# Designing a Minibinder for Ribosomal RNA Small Subunit Methyltransferase G

The target is ribosomal RNA small subunit methyltransferase G from Gammaproteobacteria; the sequence shown may be one domain of it.

Target sequence: MAQPHIQPPPLQRLTDGIARLGLSLPPDAPARLLAYQAELQKWNLAYNLTAVRDPEEMLVRHLLDSLSLLPLLDALCAARPDGAPRILDVGAGAGLPCIPLAIARPDWALTGLDSNGKKARFMRHVQRSLGLDNFSVIEGRVEAVPTGEGYDFITSRAFASLEDFFQLTAGLLADDGIWLAMKGKLEAGELAAVPAGVAILETRPLRVPGLHEERHAVIAKPKKK

Starting binder sequence: MKEEKLRELERFARAFLRLYEENPKQPNQDEKRTRRIARRALEVDFTEEQIEIIYRKLERRKEGLPKPEREALKRYVEEEKKKD

Here is the predicted structure of the unmutated complex.
């Protein structure tokens, strides 16, 4: 009788993916990432926070997908004055990518913005249960966010168009702030619709361990004068 | 010139670090970020444009301080000027 195939435990699969991304994380970060996923799984049963329901797909499509931004973000941060950015994640939903990023980089300041009360409540629950001192939640519309100092990076997975993303968030960027939009497939019409006041710095393919779909990061900034 | 702007930034950064040394407490995120900015200003060879950006970031942090701390910071900056 053939032995059944045994998949590696989730922790081993996650740490293998982290290694394939070339990342160095705090020693407790993989366990905290899985604790976050466990909360997401539990709350998703009642609240439909994500369409991804399979725990093995969550590990790839949510955790590793979020972490795949870190090689790019780390490189961009190395050139910046503070070395540890303030990041606003617009349309954060259940906290993707902002919660994985906050776990991975405890020195960074992450804010998740979502107008949906269930999603905001979940993010606050995770903030408290995992003790994420570097993570904040704003429940509301992007137009209501205080401008203050602005954000070094504004990220999004949720916008249907880059044009809307740039237009709605331009006032929230710090002086040297950068947009970083996560996209699957980039359509030529979407890049052509980018407002004249926005410079696309780079469109970078992202490799997500275990994912065989296209992923891209679009990096942009406001044009000067 | 870059050298003069860098000296100004370095004095400002040292004054901020002194302020936090003389008022030890559990730092909030704004204080942690400000300490990091100040330390990097002393350790990293930034471009002239970056030096100006860092200086503006520290100025904004100063404006957010309570009046006693702002006045202490101003005094510390003047003391740093006297060293050079």
């Amino acid at each position: 009788m053939a032995q059944p195939h045994i998949q590696p435990p989730p922790l081993q699969r996650l740490t293998d993916g982290i290694a394939r991304l070339g990342l160095s994380l705090p020693p407790d970060a993989p366990a905290r990432l899985l604790a976050y996923q466990a909360e997401l799984q539990k709350w998703n049963l009642a609240y439909n926070l994500t369409a991804v329901r399979d725990p093995e797909e969550m590990l790839v499509r949510h955790l590793l997908d979020s972490l795949s931004l870190l090689p790019l973000l780390d490189a961009l941060c190395a050139a910046r004055p503070d070395g540890a950015p303030r990041i606003l994640d617009v349309g954060a939903g259940a906290g993707l990518p902002c919660i994985p990023l906050a776990i991975a980089r405890p020195d960074w300041a992450l804010t998740g913005l979502d107008s949906n009360g269930k999603k905001a409540r979940f993010m606050r629950h995770v903030q408290r249960s995992l003790g994420l001192d570097n993570f904040s939640v704003i429940e509301g519309r992007v137009e209501a966010v205080p401008t203050g100092e602005g954000y070094d990076f504004i990220t999004s997975r949720a916008f249907a168009s880059l044009e809307d993303f740039f237009q709605l968030t331009a006032g929230l960027l710090a002086d040297d702030g950068i947009w970083l939009a996560m996209k699957g497939k980039l359509e030529a019409g979407e890049l052509a619709a980018v407002p004249a006041g926005v410079a696309i710095l780079e469109t970078r393919p992202l490799r997500v361990p275990g994912l065989h779909e296209e992923r891209h990061a679009v990096i942009a900034k406001p044009k000067k004068k | 010139m870059k050298e003069e702007k860098l000296r100004e930034l370095e004095r400002f950064a040292r004054a901020f670090l002194r302020l936090y040394e003389e008022n030890p407490k559990q730092p909030n995120q704004d204080e942690k970020r400000t300490r990091r900015i100040a330390r990097r200003a002393l350790e990293v060879d930034f471009t002239e444009e970056q030096i100006e950006i860092i200086y503006r970031k520290l100025e904004r942090r100063k404006e957010g301080l309570p009046k006693p701390e702002r006045e202490a910071l101003k005094r510390y900056v003047e003391e740093e000027k006297k060293k050079d």

Structures and outcomes alike are computed here, not measured: they are likely but unverified predictions from a structural model.

## Helices 2 and 3 of the binder

Problem: Three substitutions are made together in the starting design. On helix 2, R to Y at position 36 and R to L at position 40 each replace a positive charge, one with an aromatic ring and one with a nonpolar chain. On helix 3, I to T at position 53 trades a nonpolar side chain for a smaller, more polar one. Does the set help?

Solution: It ranks worse than the starting design, which stays the current lead. The model finds no reliable placement on the target before or after the change, so there are no dependable contacts to explain the result, and the three effects cannot be separated.

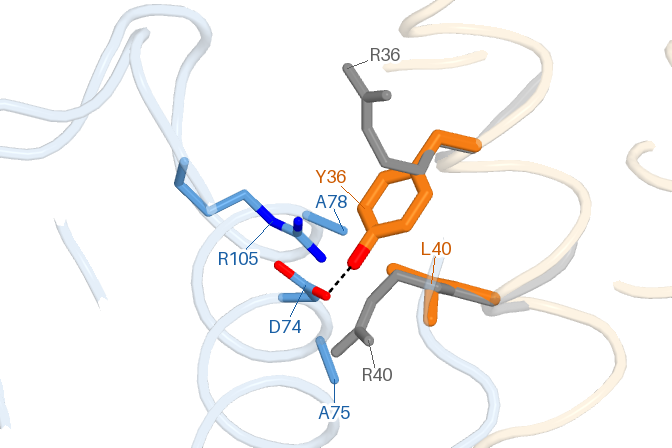
R to Y at position 36 and R to L at position 40, with the old side chains in gray, the new ones in orange and target residues D74, A75, A78 and R105 in blue. Throughout, dashed lines are the polar contacts of just the one model drawn; the text counts only contacts that most of the models share.

Problem: The next step is a single substitution on helix 3, I to L at position 54. Both side chains are nonpolar and equal in size; only the branching differs. Can so small a change matter?

Solution: The modelled interaction gets far stronger, and L54 is carried forward in the new current lead. The starting design had no dependable placement, but now L54 sits against the target's P81 and D82. Since size and polarity are unchanged, the likely reason is shape: leucine may fit better beside P81.

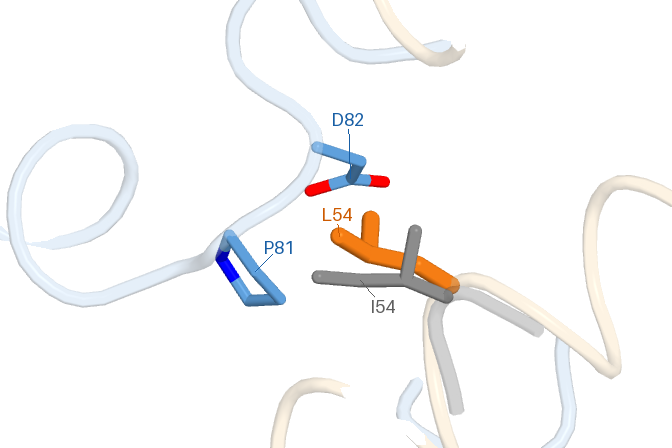
I to L at position 54, shown with target residues P81 and D82.

## The start of helix 2 and the N134 side

Problem: Three substitutions now go into the current lead: Q to M at position 29, near the start of helix 2; R to E at position 35, farther along that helix; and K to Y at position 62, on helix 3. What does the combination do?

Solution: It is predicted to bind better, and all three substitutions are kept. Q29 touched the target's N134; M29 touches N134 and D107 as well. Positions 35 and 62 have no lasting contact with the target before or after. Elsewhere, the binder's R33 gains a hydrogen bond to the backbone of A84, while R36 loses its packing against A84. The longer reach of M29's nonpolar contact may contribute, but the three were never tested apart.

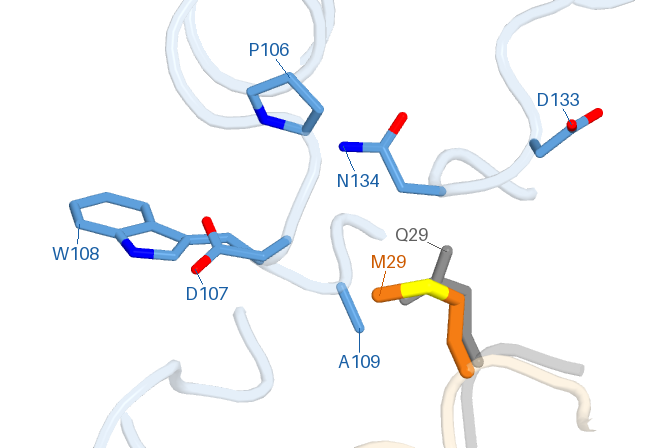
Q to M at position 29, shown with target residues P106, D107, W108, A109, D133 and N134.

## Around P81

Problem: On helix 3, Q to M at position 50 replaces a polar side chain with a nonpolar one of similar length, and E to K at position 63 reverses a charge. Is this pair an improvement on the current lead?

Solution: The pair is predicted to diminish binding severely, and the lead is unchanged. Yet Q50 rests against the target's P81, and so does M50, while position 63 has no lasting contact in either version. The contacts do not explain the drop, and this step alone cannot say which substitution causes it.

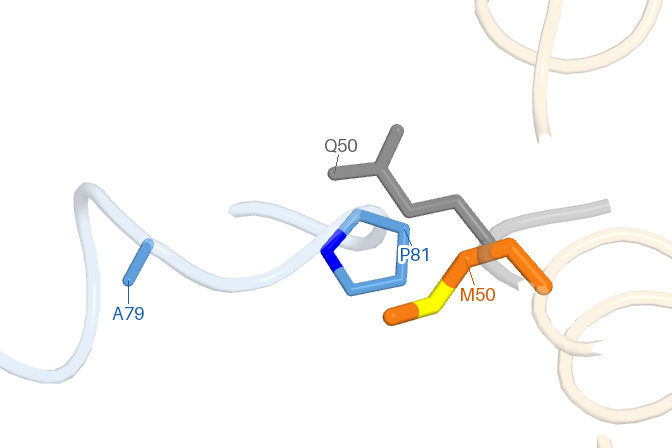
Q to M at position 50, shown with target residues A79 and P81.

Problem: On helix 2, R to M at position 40 keeps a long side chain but removes its positive charge. Is length enough here?

Solution: This one is expected to hurt badly, so R40 stays. In the current lead, R40 makes a hydrogen bond to the backbone of the target's P81. With M40 the model no longer finds a dependable placement. A plausible reason is that methionine's nonpolar side chain cannot replace that hydrogen bond.

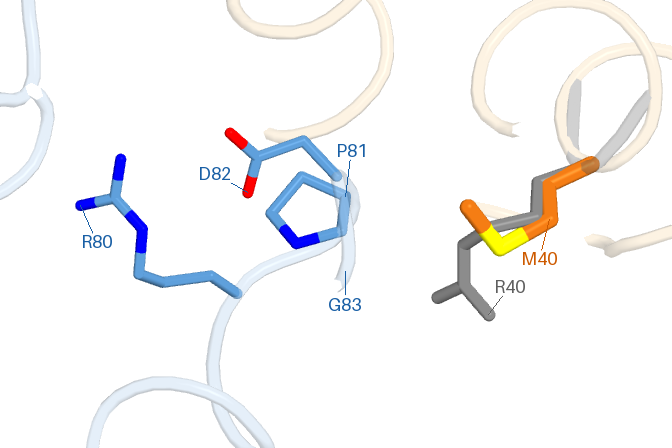
R to M at position 40, shown with target residues R80, P81, D82 and G83.

## Around D82

Problem: I to H at position 37, on helix 2, swaps a nonpolar side chain for a polar, aromatic one that can form hydrogen bonds. Does the added polarity pay?

Solution: The variant ranks worse, and I37 remains in the lead. I37 packs against the target's D82. H37 keeps that contact and adds a hydrogen bond to D82's backbone, but the neighboring R33 loses its salt bridge with D82. The new hydrogen bond probably does not make up for the lost charge pair.

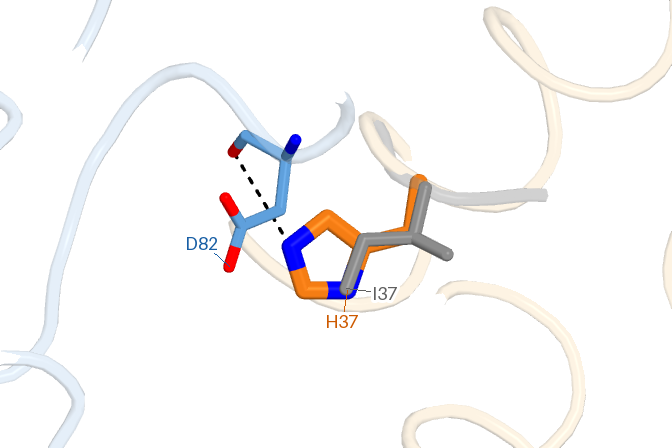
I to H at position 37, shown with target residue D82.

## The edges of helices 2 and 3

Problem: Three substitutions are combined: L to D at position 42, near the end of helix 2, which puts a negative charge where a nonpolar side chain was; Q to M at position 50; and E to K at position 63. How does the trio compare with the current lead?

Solution: Binding is predicted to be far worse, and none of the three is kept. L42 and E63 have no lasting contact with the target in the lead, while Q50 packs against P81; in the variant, no dependable placement survives. The M50 and K63 pair already ranked far below this same lead, so D42's own share cannot be read from this result.

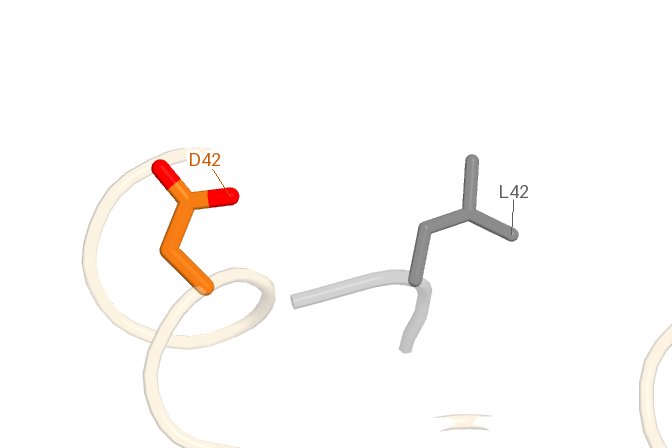
L to D at position 42, with no target residue close enough to be drawn.

Problem: L to D at position 42 and Q to M at position 50 appear again, this time with V to T at position 44, in the loop after helix 2, where threonine is similar in size but more polar. Does the new partner change the picture?

Solution: The modelled interaction again gets far weaker, and the lead stands. L42 and V44 have no lasting target contact to lose, whereas Q50's packing on P81 disappears along with the dependable placement. M50 is present in every set so far that includes position 50, and all of them fall far behind, which makes it a suspect but not a proven cause.

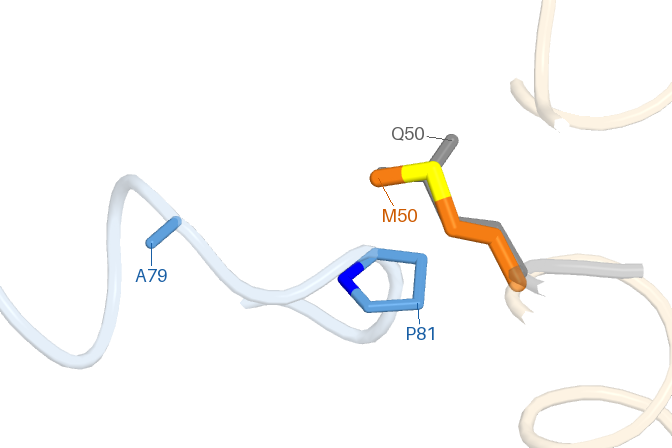
Q to M at position 50, shown with target residues A79 and P81.

Problem: Now E to K at position 63 is made alone. What does reversing this charge do by itself?

Solution: Almost nothing: it ranks about level with the current lead and is not carried forward. Neither E63 nor K63 holds a lasting contact with the target, which fits a neutral result. It also suggests that the heavy loss seen when K63 was paired with M50 does not come from K63 alone.

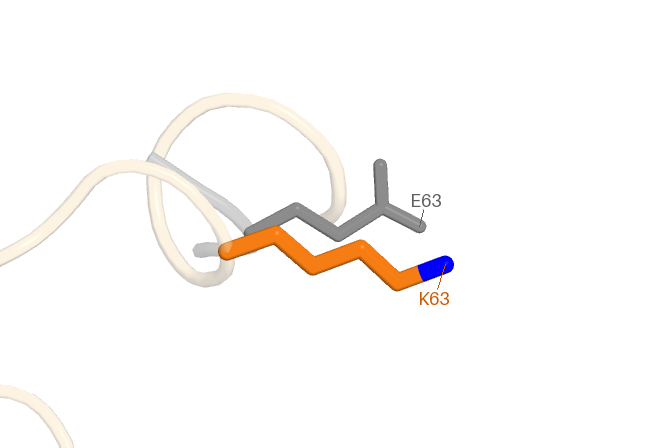
E to K at position 63, with no target residue close enough to be drawn.

## The charged center

Problem: Three substitutions are made at once: on helix 2, R to H at position 33 and I to R at position 37; on helix 3, K to R at position 57, which keeps the positive charge. Does this rearrangement of charge help?

Solution: It is predicted to bind far worse, and the lead is retained. There, R33 forms salt bridges with the target's D82 and D152, hydrogen-bonds to the backbone of A84 and packs on R86. I37 packs on D82. K57 pairs with D82, D152 and D176, despite sitting near the like-charged R80. The variant has no dependable placement. Histidine carries less positive charge than arginine, which may weaken the pairing at position 33, but no single substitution can be blamed.

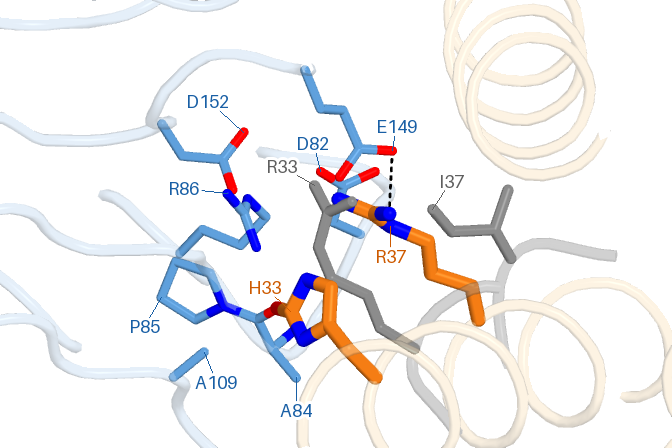
R to H at position 33 and I to R at position 37, shown with target residues D82, A84, P85, R86, A109, E149 and D152.

Problem: V to T at position 44, in the loop, is now tried alone. Does the extra polarity matter?

Solution: The prediction barely moves, and V44 stays in the lead. Neither side chain has a lasting contact with the target, so a neutral outcome is unsurprising. T44 alone therefore does not account for the large loss in the set that contained it.

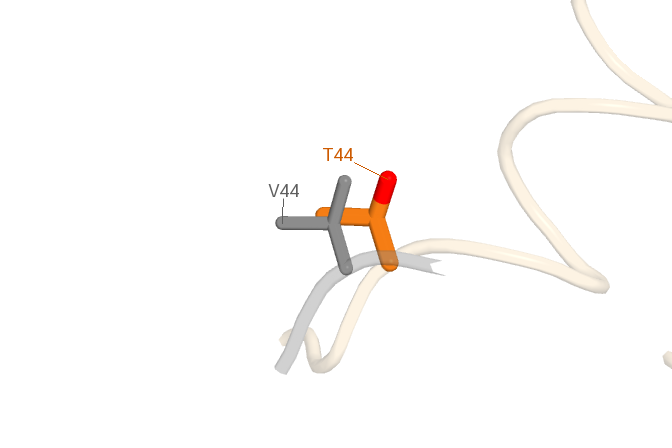
V to T at position 44, with no target residue close enough to be drawn.

Problem: R to Y at position 36 on helix 2 joins I to L at position 53 and R to L at position 60 on helix 3. Two positive charges go, and one nonpolar side chain replaces another. Is the trade worthwhile?

Solution: The set is expected to hurt, and the lead is unchanged. Y36 packs on the target's D82 and G83, where R36 made only light contact with D82, A84 and D107. L53 packs on D176 instead of P81. L60 still packs on E149 but loses R60's salt bridge with D175. Hydrogen bonds from R33 to the backbone of A84 and from R40 to the backbone of P81 vanish too, as does Q50's packing on P81. Lost polar and charged contacts probably outweigh the gain at Y36, though the three effects remain mixed.

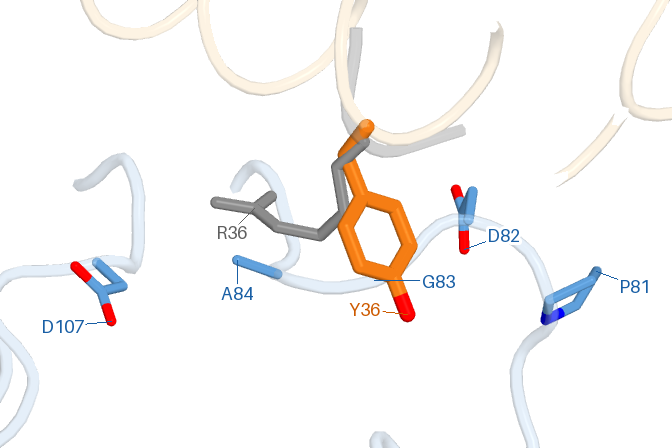
R to Y at position 36, shown with target residues P81, D82, G83, A84 and D107.

Problem: Three positive side chains are replaced by uncharged ones: R to Y at position 33, R to Q at position 40 and K to Q at position 57. Can aromatic and polar groups stand in for charge?

Solution: Binding is predicted to fall sharply, and all three originals stay. R33 and K57 had salt bridges to the target's acidic residues, and R40 had its hydrogen bond to the backbone of P81; the variant has no dependable placement. The likely reason is the loss of positive charge facing D82, D152 and D176, shared in some unknown way among the three positions.

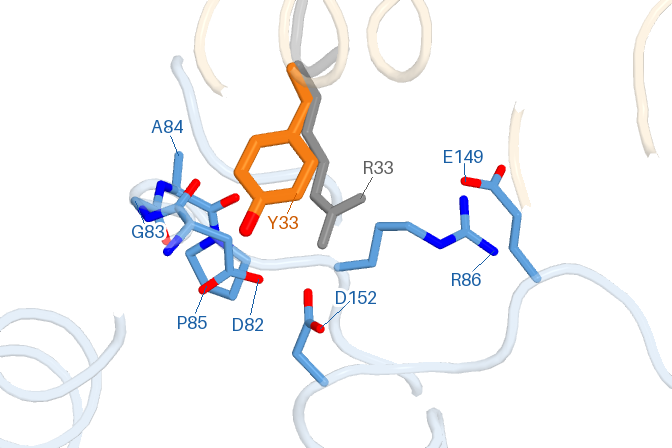
R to Y at position 33, shown with target residues D82, G83, A84, P85, R86, E149 and D152.

Problem: R to S at position 33 shortens a charged side chain to a small polar one, I to L at position 53 is a nonpolar swap, and K to D at position 57 reverses a charge. What follows?

Solution: This set ranks far worse, leaving the lead in place. R33's and K57's salt bridges and I53's packing on P81 are all lost with the dependable placement. D57 would bring a negative charge toward the target's D82, D152 and D176, so repulsion is a reasonable inference, although the set does not isolate it.

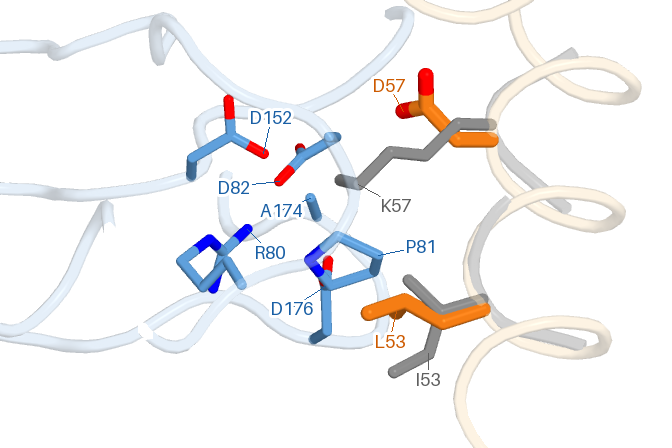
I to L at position 53 and K to D at position 57, shown with target residues R80, P81, D82, D152, A174 and D176.

## Helix 1 and the end of helix 2

Problem: E to K at position 10, on helix 1, reverses a charge, and L to D at position 42, near the end of helix 2, appears once more. What does this pair do to the current lead?

Solution: The pair is predicted to boost binding, and both substitutions enter the new lead. Neither position has a lasting contact with the target, before or after. Elsewhere, P27 gains packing on D133, and R60 gains hydrogen bonds to the backbones of G148 and L173. Against that, I37 and K57 lose packing on D82, and I53 loses its packing on P81. Why changes away from the target shift these contacts is not clear, and the two are not separated.

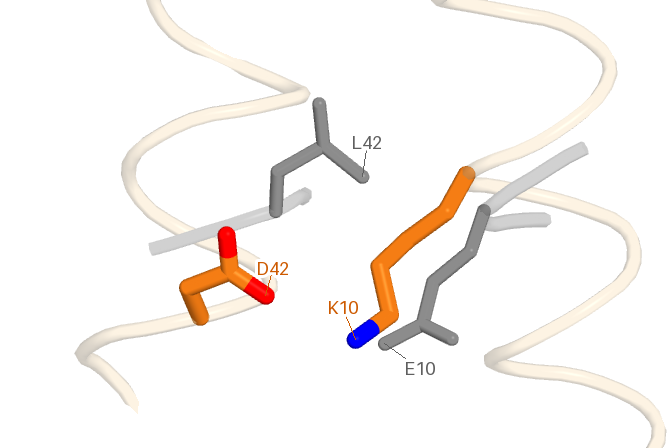
E to K at position 10 and L to D at position 42, with no target residue close enough to be drawn.

## The complete interface

The last lead is the best design overall, and it ranks far better than the starting design. It carries K10, M29, E35, D42, L54 and Y62.

Final binder sequence: MKEEKLRELKRFARAFLRLYEENPKQPNMDEKRTERIARRADEVDFTEEQIEILYRKLERRYEGLPKPEREALKRYVEEEKKKD

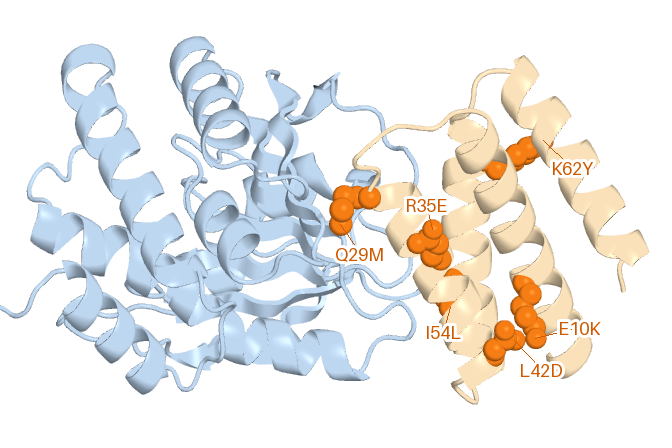
The whole final complex, with the target in pale blue, the binder in pale orange and the side chains that differ from the start as orange spheres.

## What this target wants from a binder

The predictions favor positive side chains facing the target's acidic patch. In the final model, R33 and K57 both pair with D82 and D152, K57 also reaches D176, and R56 and R60 pair with D175. Every set that removes or weakens the charge at position 33 ranks far worse, though always with other changes. R40 has firmer support: M40 alone is expected to hurt badly, so a side chain that can hydrogen-bond to P81's backbone looks important.

Near P81 and D82, the predictions favor leucine at position 54, the clearest single gain. They also favor keeping Q50, since every set with M50 falls far behind, although M50 was never tried alone. Isoleucine is favored at position 37 over histidine, and I53 is best left alone, with less certainty. M29 suits the D107 and N134 side, but its benefit came with two other substitutions.

Positions 44 and 63 tolerate the changes tried alone. K10 and D42 help as a pair, for reasons the contacts do not show. Above all, the predictions advise against giving up positive charge at the center of the interface, or placing negative charge there.